Nanobody variants against an MPN domain-containing protein

The target is an MPN domain-containing protein from Gammaproteobacteria. Its site is a largely hydrophobic stretch of beta strands, bordered by loops and a helix that carry polar and charged side chains.

Target sequence: MQYHDYEVFALLLLDTQHRVIAFRELFRGTLDSASVYPREVVKTALERNAAAVLLIHNHPSRNPEPSRADRELTIKLKDALNMVGTRTLDHIVVACEGCVSLAELGYL

Starting nanobody: QWQLVESGGGLVQAGGSLRLSCTASGRSARVNFDGWYRQTAGNEREWVAFISNLGVTDYADSVKGRFTISRDNAKNTVYLQMNSLKPEDTAVYYCARINLRLGDVTTPDYWGQGTPVTVSS

In silico complex, binder last:
Amino acid sequence: MQYHDYEVFALLLLDTQHRVIAFRELFRGTLDSASVYPREVVKTALERNAAAVLLIHNHPSRNPEPSRADRELTIKLKDALNMVGTRTLDHIVVACEGCVSLAELGYL
Amino acid sequence: QWQLVESGGGLVQAGGSLRLSCTASGRSARVNFDGWYRQTAGNEREWVAFISNLGVTDYADSVKGRFTISRDNAKNTVYLQMNSLKPEDTAVYYCARINLRLGDVTTPDYWGQGTPVTVSS
Repeated sequence: MQYHDYEVFALLLLDTQHRVIAFRELFRGTLDSASVYPREVVKTALERNAAAVLLIHNHPSRNPEPSRADRELTIKLKDALNMVGTRTLDHIVVACEGCVSLAELGYL
Repeated sequence: QWQLVESGGGLVQAGGSLRLSCTASGRSARVNFDGWYRQTAGNEREWVAFISNLGVTDYADSVKGRFTISRDNAKNTVYLQMNSLKPEDTAVYYCARINLRLGDVTTPDYWGQGTPVTVSS
């Protein structure tokens, strides 16, 4: 477990058989997820030939409720990945008090 | 240590239904995913359905509308309800679990021993 106070954004990369190819931490920072660039996410998915991804990020000092910025980022990334044939299965926000699925909440 | 046990397979006529179960033992990560897969003789394992512990599901096109994956977190059990079965669904069915831990931990794949399903015409 990381002990730092910063947010981490990561991808779980899956093949066409939903087997895990890799788990890649792409971004970390002391601010919100404004530094998550669609180009880097797409590049990572293409480099690994991912058929599907799960988006994962943590809220280190708050509950897992997704912010408006989290929701907007999710749609932006889903659209970018879809253009290259990669499905976004979910975006999961993890905090010490629990986990939330944006797909289950209807934001995907 | 992880162990997965599948059950519920058997012989059924085309158009019939079966419910497969897969019970996991051991400690689960906060975020985990289950999959059902199937394998016919001489072929590679084929993905069938996916569910997260948060309730998100996905299905292979060949089973959409006929199969339903679900889970009971209290029993640490995942189910595959198979309706409108066809002879093409005949296979050995396997479950698998992926446990995700934040940070750099890669979760290993775990497989059960399989439960055979035969659909007669």

All structures and binding effects here are computed predictions, not laboratory measurements. Numbering runs sequentially along each chain and follows no antibody scheme.

In the starting model, binder Val31, Phe33, Leu54, Ile98, Leu100 and Leu102 cover a nonpolar patch that includes target Leu12, Val20, Phe23, Ile56, Ile92 and Val94. Binder Tyr37, Trp47 and Asp58 hydrogen-bond to the target loop at Gln17 and His18. Each mutant is built on and compared with the reference, the best design up to that point.

V56A+L100I+G103A is expected to reduce affinity. In the reference, binder Val56 rests against target Asp90, Leu100 meets target Phe23 and Ile56, and Gly103 grazes that same phenylalanine. The mutant cannot be placed reliably, and the three effects cannot be separated. The starting design stays.

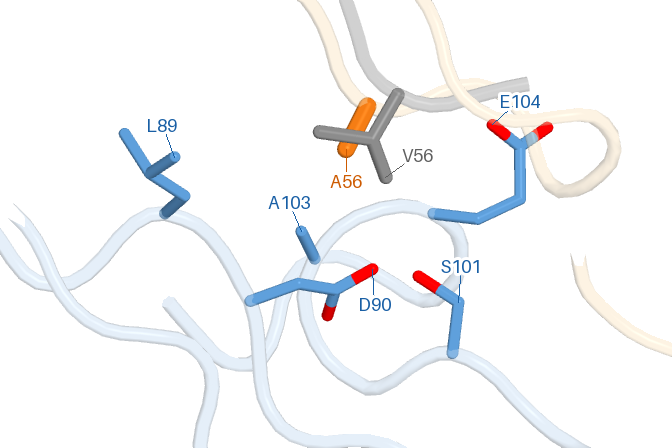
V56A near target Leu89, Asp90 and Glu104, with the old side chain in gray, the new one in orange and target residues in blue. Here and below, any dashes link polar atoms that lie close in one sampled model; a bond that most other predictions lack is treated as absent in the text.

R30K leaves predicted affinity about the same and is not kept. Like arginine, lysine at this CDR1 position hydrogen-bonds to the backbone of target Ala95 and Cys96 and touches Cys99. Either long, positive side chain seems able to serve this loop.

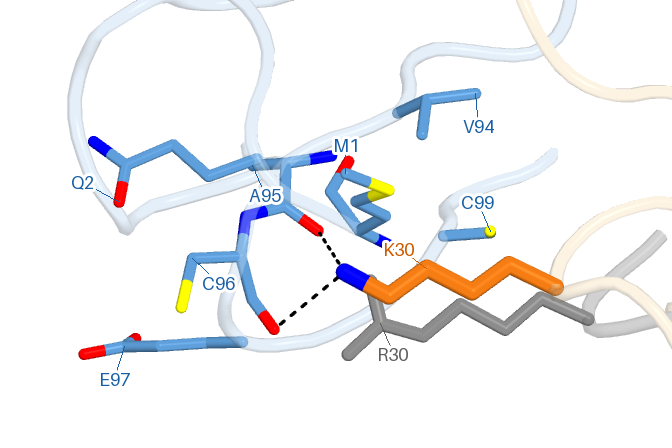
R30K beside target Ala95, Cys96 and Cys99.

With V105I, the modelled interface deteriorates, so valine stays. Binder Val105, in CDR3, only brushes target Phe23, and the mutant has no dependable placement. That faint original contact does not explain the loss.

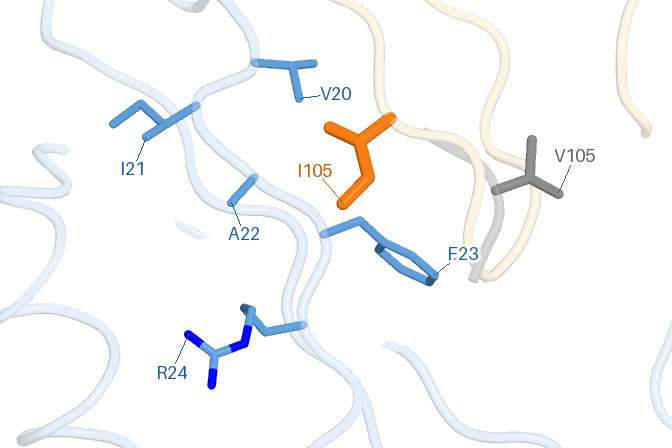
V105I laid onto the reference pose, near target Val20, Phe23 and Arg24.

I98T is expected to enhance affinity and becomes the reference. Threonine keeps this CDR3 position's contact with target Val20, which binder Phe33 now reaches as well. The smaller side chain may leave the aromatic ring more room to settle.

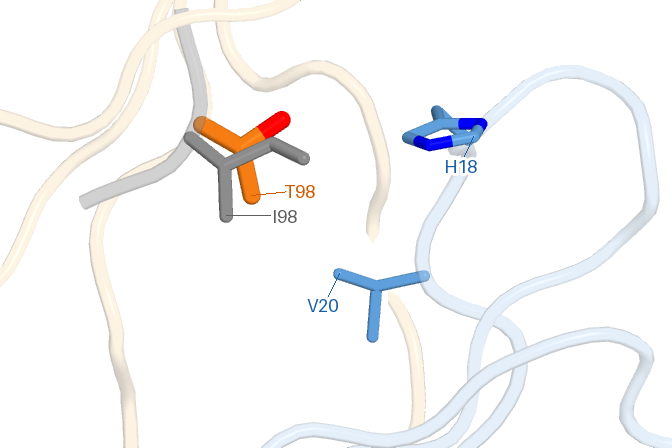
I98T with target His18 and Val20.

F33Y+G55D+T98S is expected to reduce affinity sharply and is dropped. Binder Phe33 had lain against target Leu12, Val20 and Leu54, with Thr98 also on target Val20 and Gly55 just reaching target Glu104. No trustworthy complex emerges. A hydroxyl in a nonpolar patch, an acid near glutamate or the lost threonine methyl could each contribute.

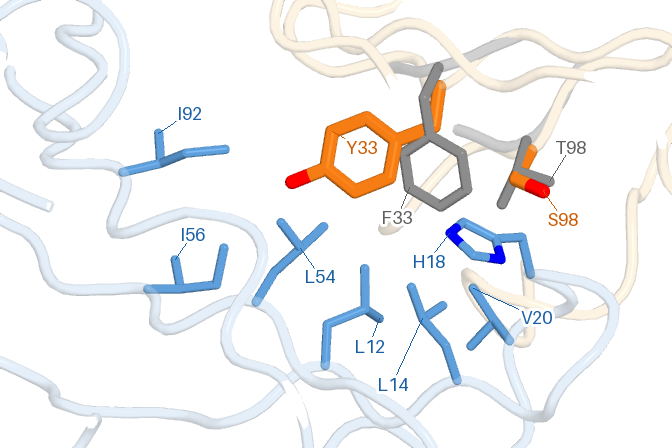
F33Y and T98S laid onto the reference pose, near target Leu12, Val20 and Leu54.

Under L54G, the modelled interface deteriorates, and leucine is retained. This CDR2 side chain covers target Ile92, Cys99 and Ser101, whereas glycine only skims Asp90, Ser101 and Glu104. Closer contact between binder Val105 and target Phe23 apparently fails to replace the lost packing.

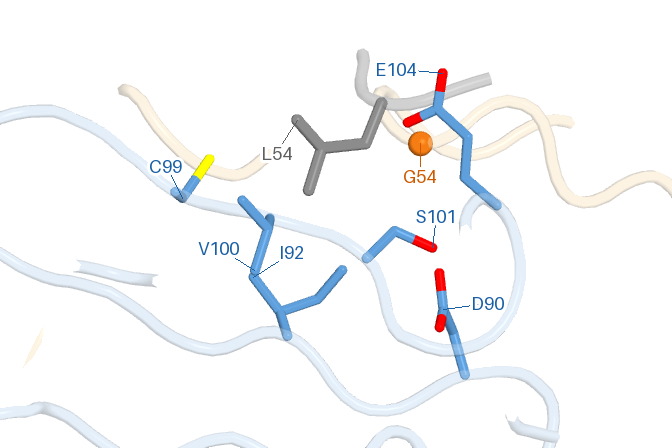
L54G facing target Ile92, Cys99 and Ser101.

With S52T+G103S+T106N, the modelled interface improves, and all three changes carry forward. None of the new residues holds a consistent target contact, but in the binder framework Tyr37 gains packing against target Gln17, and Trp111 against target Arg19. The benefit may be indirect, through loop shape, and no single change can be credited.

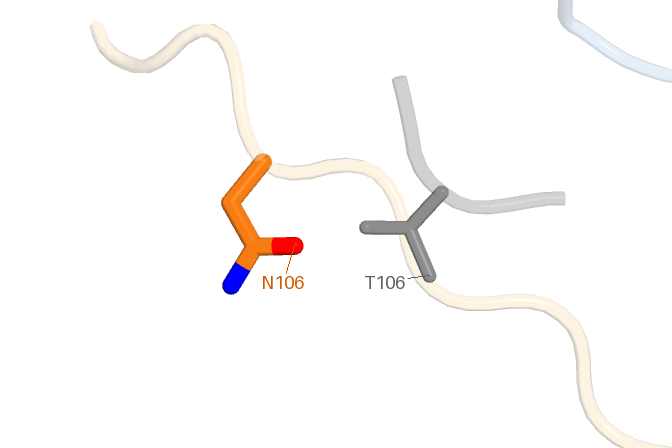
T106N, with the previous binder laid onto the new pose and no target residue near enough to draw.

L100G is expected to reduce affinity greatly and is discarded. Binder Leu100 lies among target Leu12, Phe23 and Ile56, and without its side chain the model finds no convincing complex. Glycine probably leaves this hydrophobic cluster uncovered and may also loosen CDR3.

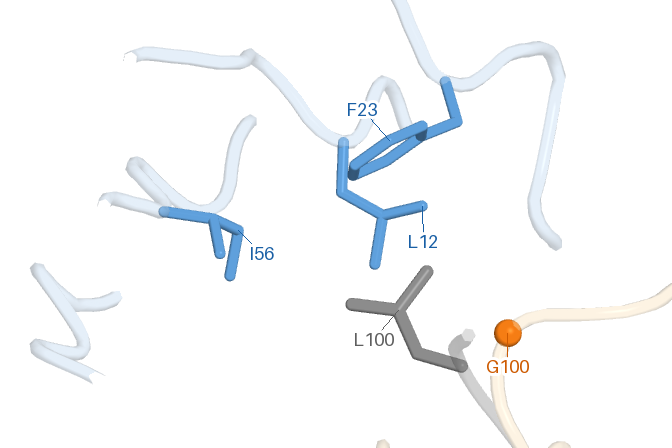
L100G laid onto the reference pose, with target Leu12, Phe23 and Ile56.

For F33L+V56A+D58N, the modelled interface deteriorates severely, and the reference stands. Binder Phe33 had covered target Leu12, Val20 and Leu54, while Val56 met target Asp90 and Glu104. Binder Asp58 had a hydrogen bond to target His18 and a salt bridge to Arg87. The mutant's placement is uncertain, plausibly because it shrinks two packing residues and removes a paired charge at once.

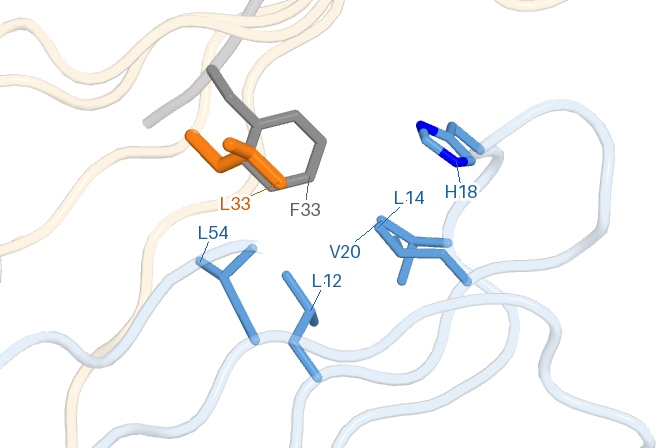
F33L among target Leu12, Val20 and Leu54.

D58Y+L102A+D104I is expected to reduce affinity strongly and is set aside. Tyrosine cannot keep the salt bridge to target Arg87, and alanine lacks the reach of binder Leu102 across target Phe23, Ile56 and Val94. Binder Asp104 had only marginal contact with target Phe23. With no reliable structure for the mutant, the first two changes are suspects rather than established causes.

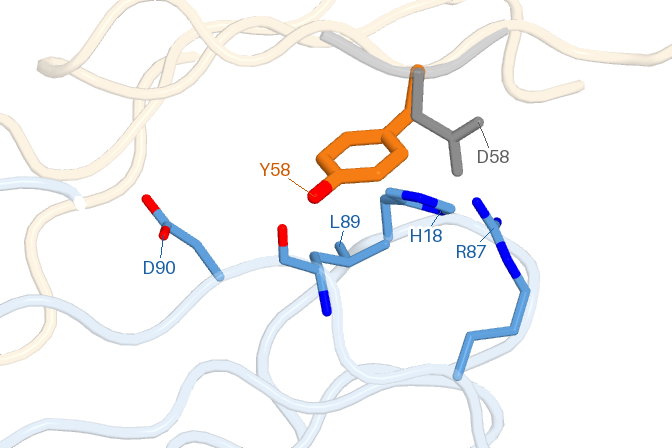
D58Y laid onto the reference pose, near target His18 and Arg87.

With V105L, the modelled interface improves greatly, giving a new reference. Where valine grazed target Phe23, leucine lies along Phe23, Arg24 and Glu25. Binder Thr107 also gains target Val20 and Phe23, although Phe33 loses target Leu54 and Tyr37 its packing against target Gln17. Since isoleucine fared worse than valine in an earlier background, shape probably matters more than size: leucine branches farther from the backbone, which may let it reach along the strand.

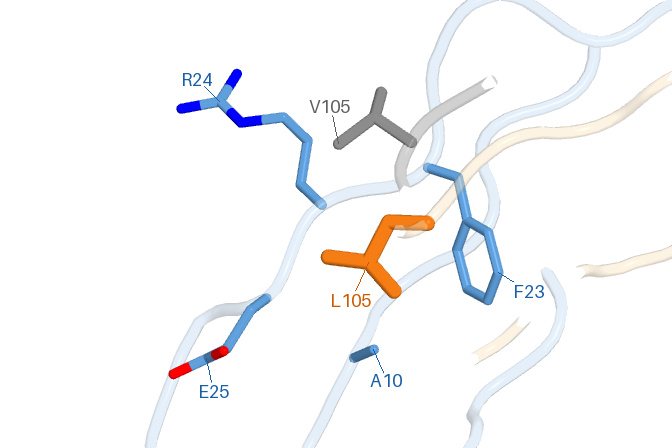
V105L beside target Phe23, Arg24 and Glu25.

F33D+L54V+S103G is expected to reduce affinity substantially and is not adopted. Binder Phe33 had touched target Leu12 and Val20, and binder Leu54 had spanned target Ile92, Cys99 and Ser101, while Ser103 of the binder had no lasting contact. The mutant does not settle into a credible complex. A charge on nonpolar surface is a likely cost, though it is not isolated here.

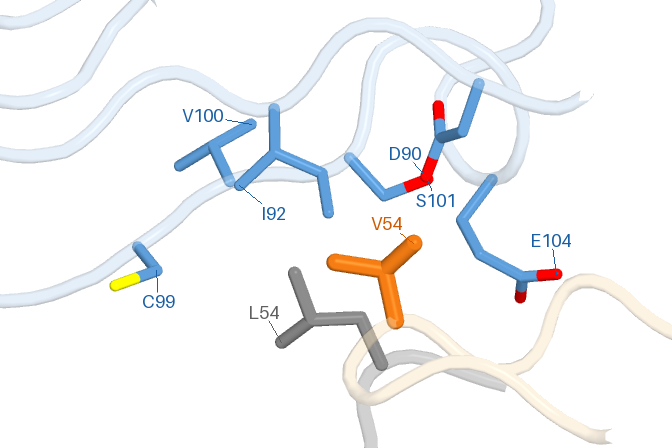
L54V laid onto the reference pose, near target Ile92, Cys99 and Ser101.

R101M leaves the modelled interface essentially as good as before, and arginine stays. Both side chains make only glancing contact with target Phe23, suggesting that this CDR3 position contributes little directly. Binder Arg30 loses a hydrogen bond to the backbone of target Gly98 without evident cost.

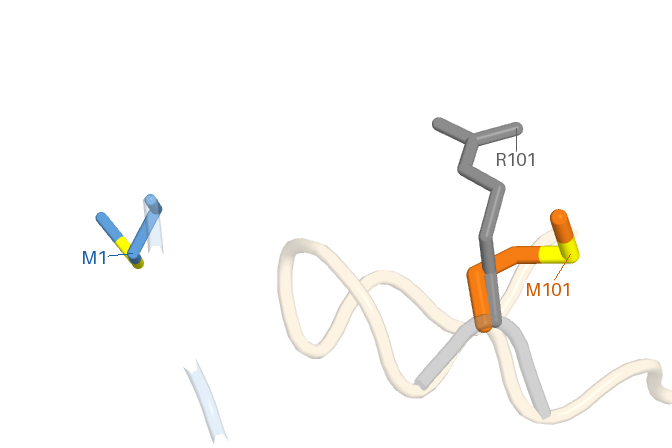
R101M with target Met1.

N106L is expected to reduce affinity markedly, so asparagine remains. The old residue just reaches target Phe23 and the new one just reaches Val20. Elsewhere, binder Phe33 regains target Leu54, but binder Arg30, Leu105 and Thr107 lose target Cys99, Glu25 and Val20, respectively. Asparagine may support a CDR3 shape that positions its neighbours.

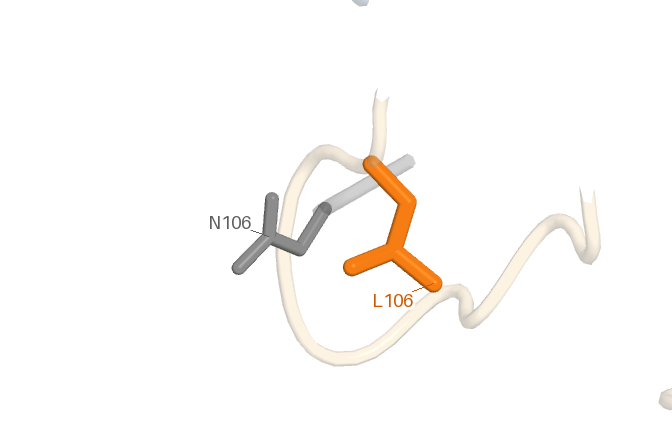
N106L, with no target residue close enough to be shown.

With V56Y, the modelled interface deteriorates sharply, and the reference is unchanged. Valine sits against target Asp90 and Glu104, whereas tyrosine meets Leu89. Binder Arg30 also loses its hydrogen bond to target Cys96 and its contact with Cys99. The ring may be too bulky for this CDR2 position, shifting the nanobody.

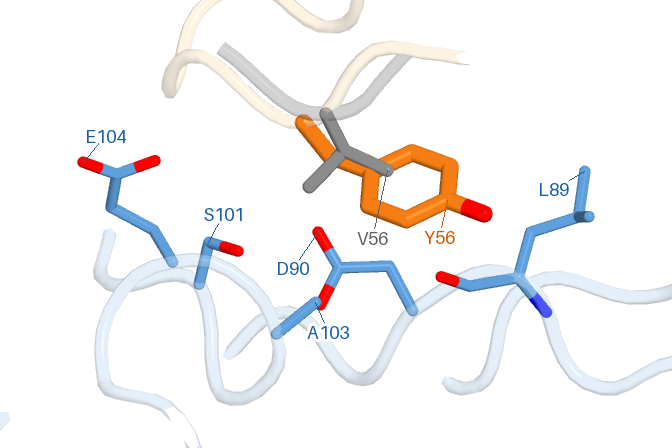
V56Y near target Leu89, Asp90 and Glu104.

L100T is expected to reduce affinity by a wide margin and is dropped. Leucine's fit against target Leu12, Phe23 and Ile56 gives way to an uncertain placement. Together with the glycine result, this suggests that the cluster needs a larger, fully nonpolar partner.

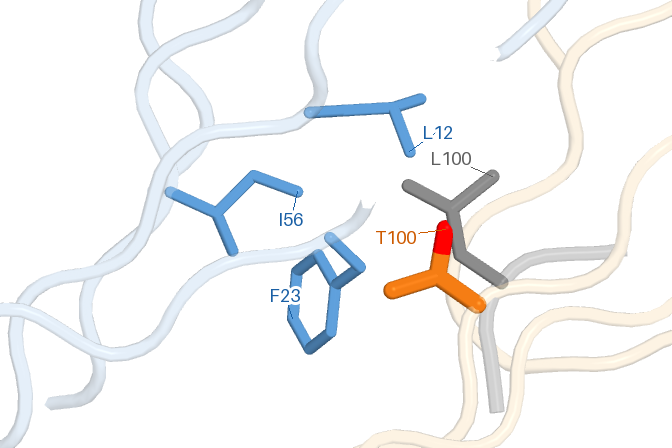
L100T facing target Leu12, Phe23 and Ile56.

Under L54I+L105V+D109L, the modelled interface deteriorates greatly, and nothing carries forward. Binder Leu54 had covered target Ile92, Cys99 and Ser101, Leu105 had followed the target strand from Phe23 to Glu25, and Asp109 had grazed target Arg19. No dependable complex results. Undoing V105L probably accounts for part of the loss, but the other changes are not tested alone.

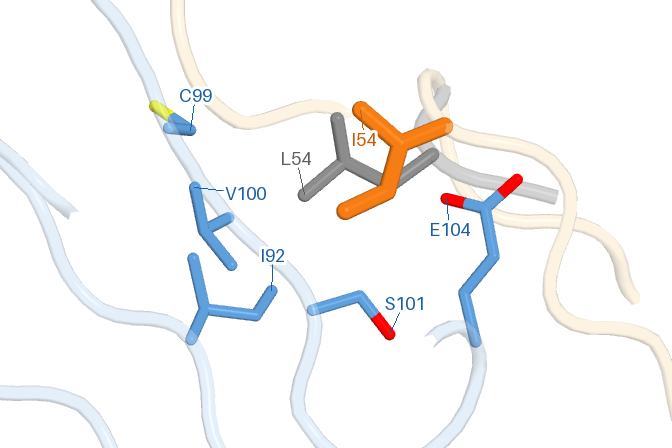
L54I beside target Ile92, Cys99 and Ser101.

V31I makes no appreciable difference to predicted affinity and is not kept. Isoleucine retains target Ile92 and adds Cys99, and binder Tyr37 regains packing against target Gln17. However, binder Arg30 loses its hydrogen bond to target Cys96, and Leu100 loses target Ile56. The gains and losses appear to cancel.

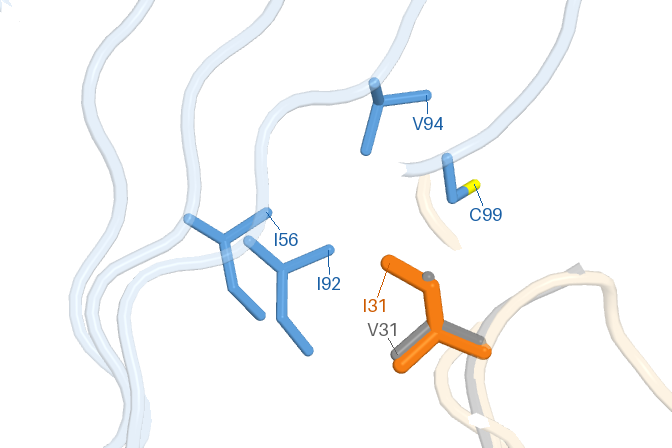
V31I with target Ile56, Ile92, Val94 and Cys99.

The best design overall carries S52T+I98T+G103S+V105L+T106N, and its modelled interface is far better than that of the start.

Final sequence: QWQLVESGGGLVQAGGSLRLSCTASGRSARVNFDGWYRQTAGNEREWVAFITNLGVTDYADSVKGRFTISRDNAKNTVYLQMNSLKPEDTAVYYCARTNLRLSDLNTPDYWGQGTPVTVSS

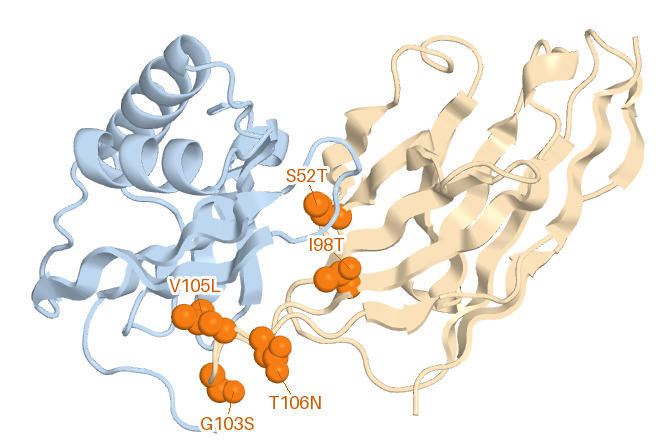
The whole final complex, with the target in pale blue, the binder in pale orange and side chains that differ from the start as orange spheres.

The predictions favor a binder that covers this target's strands with well-fitted hydrophobic side chains. Single changes support leucine at three binder positions: 100 against target Leu12, Phe23 and Ile56; 105 along target Phe23 to Glu25; and 54 over target Ile92, Cys99 and Ser101. They also favor valine over tyrosine at binder position 56, threonine over isoleucine at 98, and asparagine over leucine at 106.

Binder Phe33 and Leu102 extend the nonpolar cover, and Asp58 pairs with target His18 and Arg87, though these three are only changed in combinations. At the edges, binder Tyr37 and Trp47 hydrogen-bond to target Gln17, and either arginine or lysine at binder position 30 engages the target backbone around Ala95. The models argue against shrinking the leucines, putting a beta-branched residue at 105, or adding hydrophobic bulk without regard to shape, and more tentatively against placing polar groups at 33 or removing the charge at 58.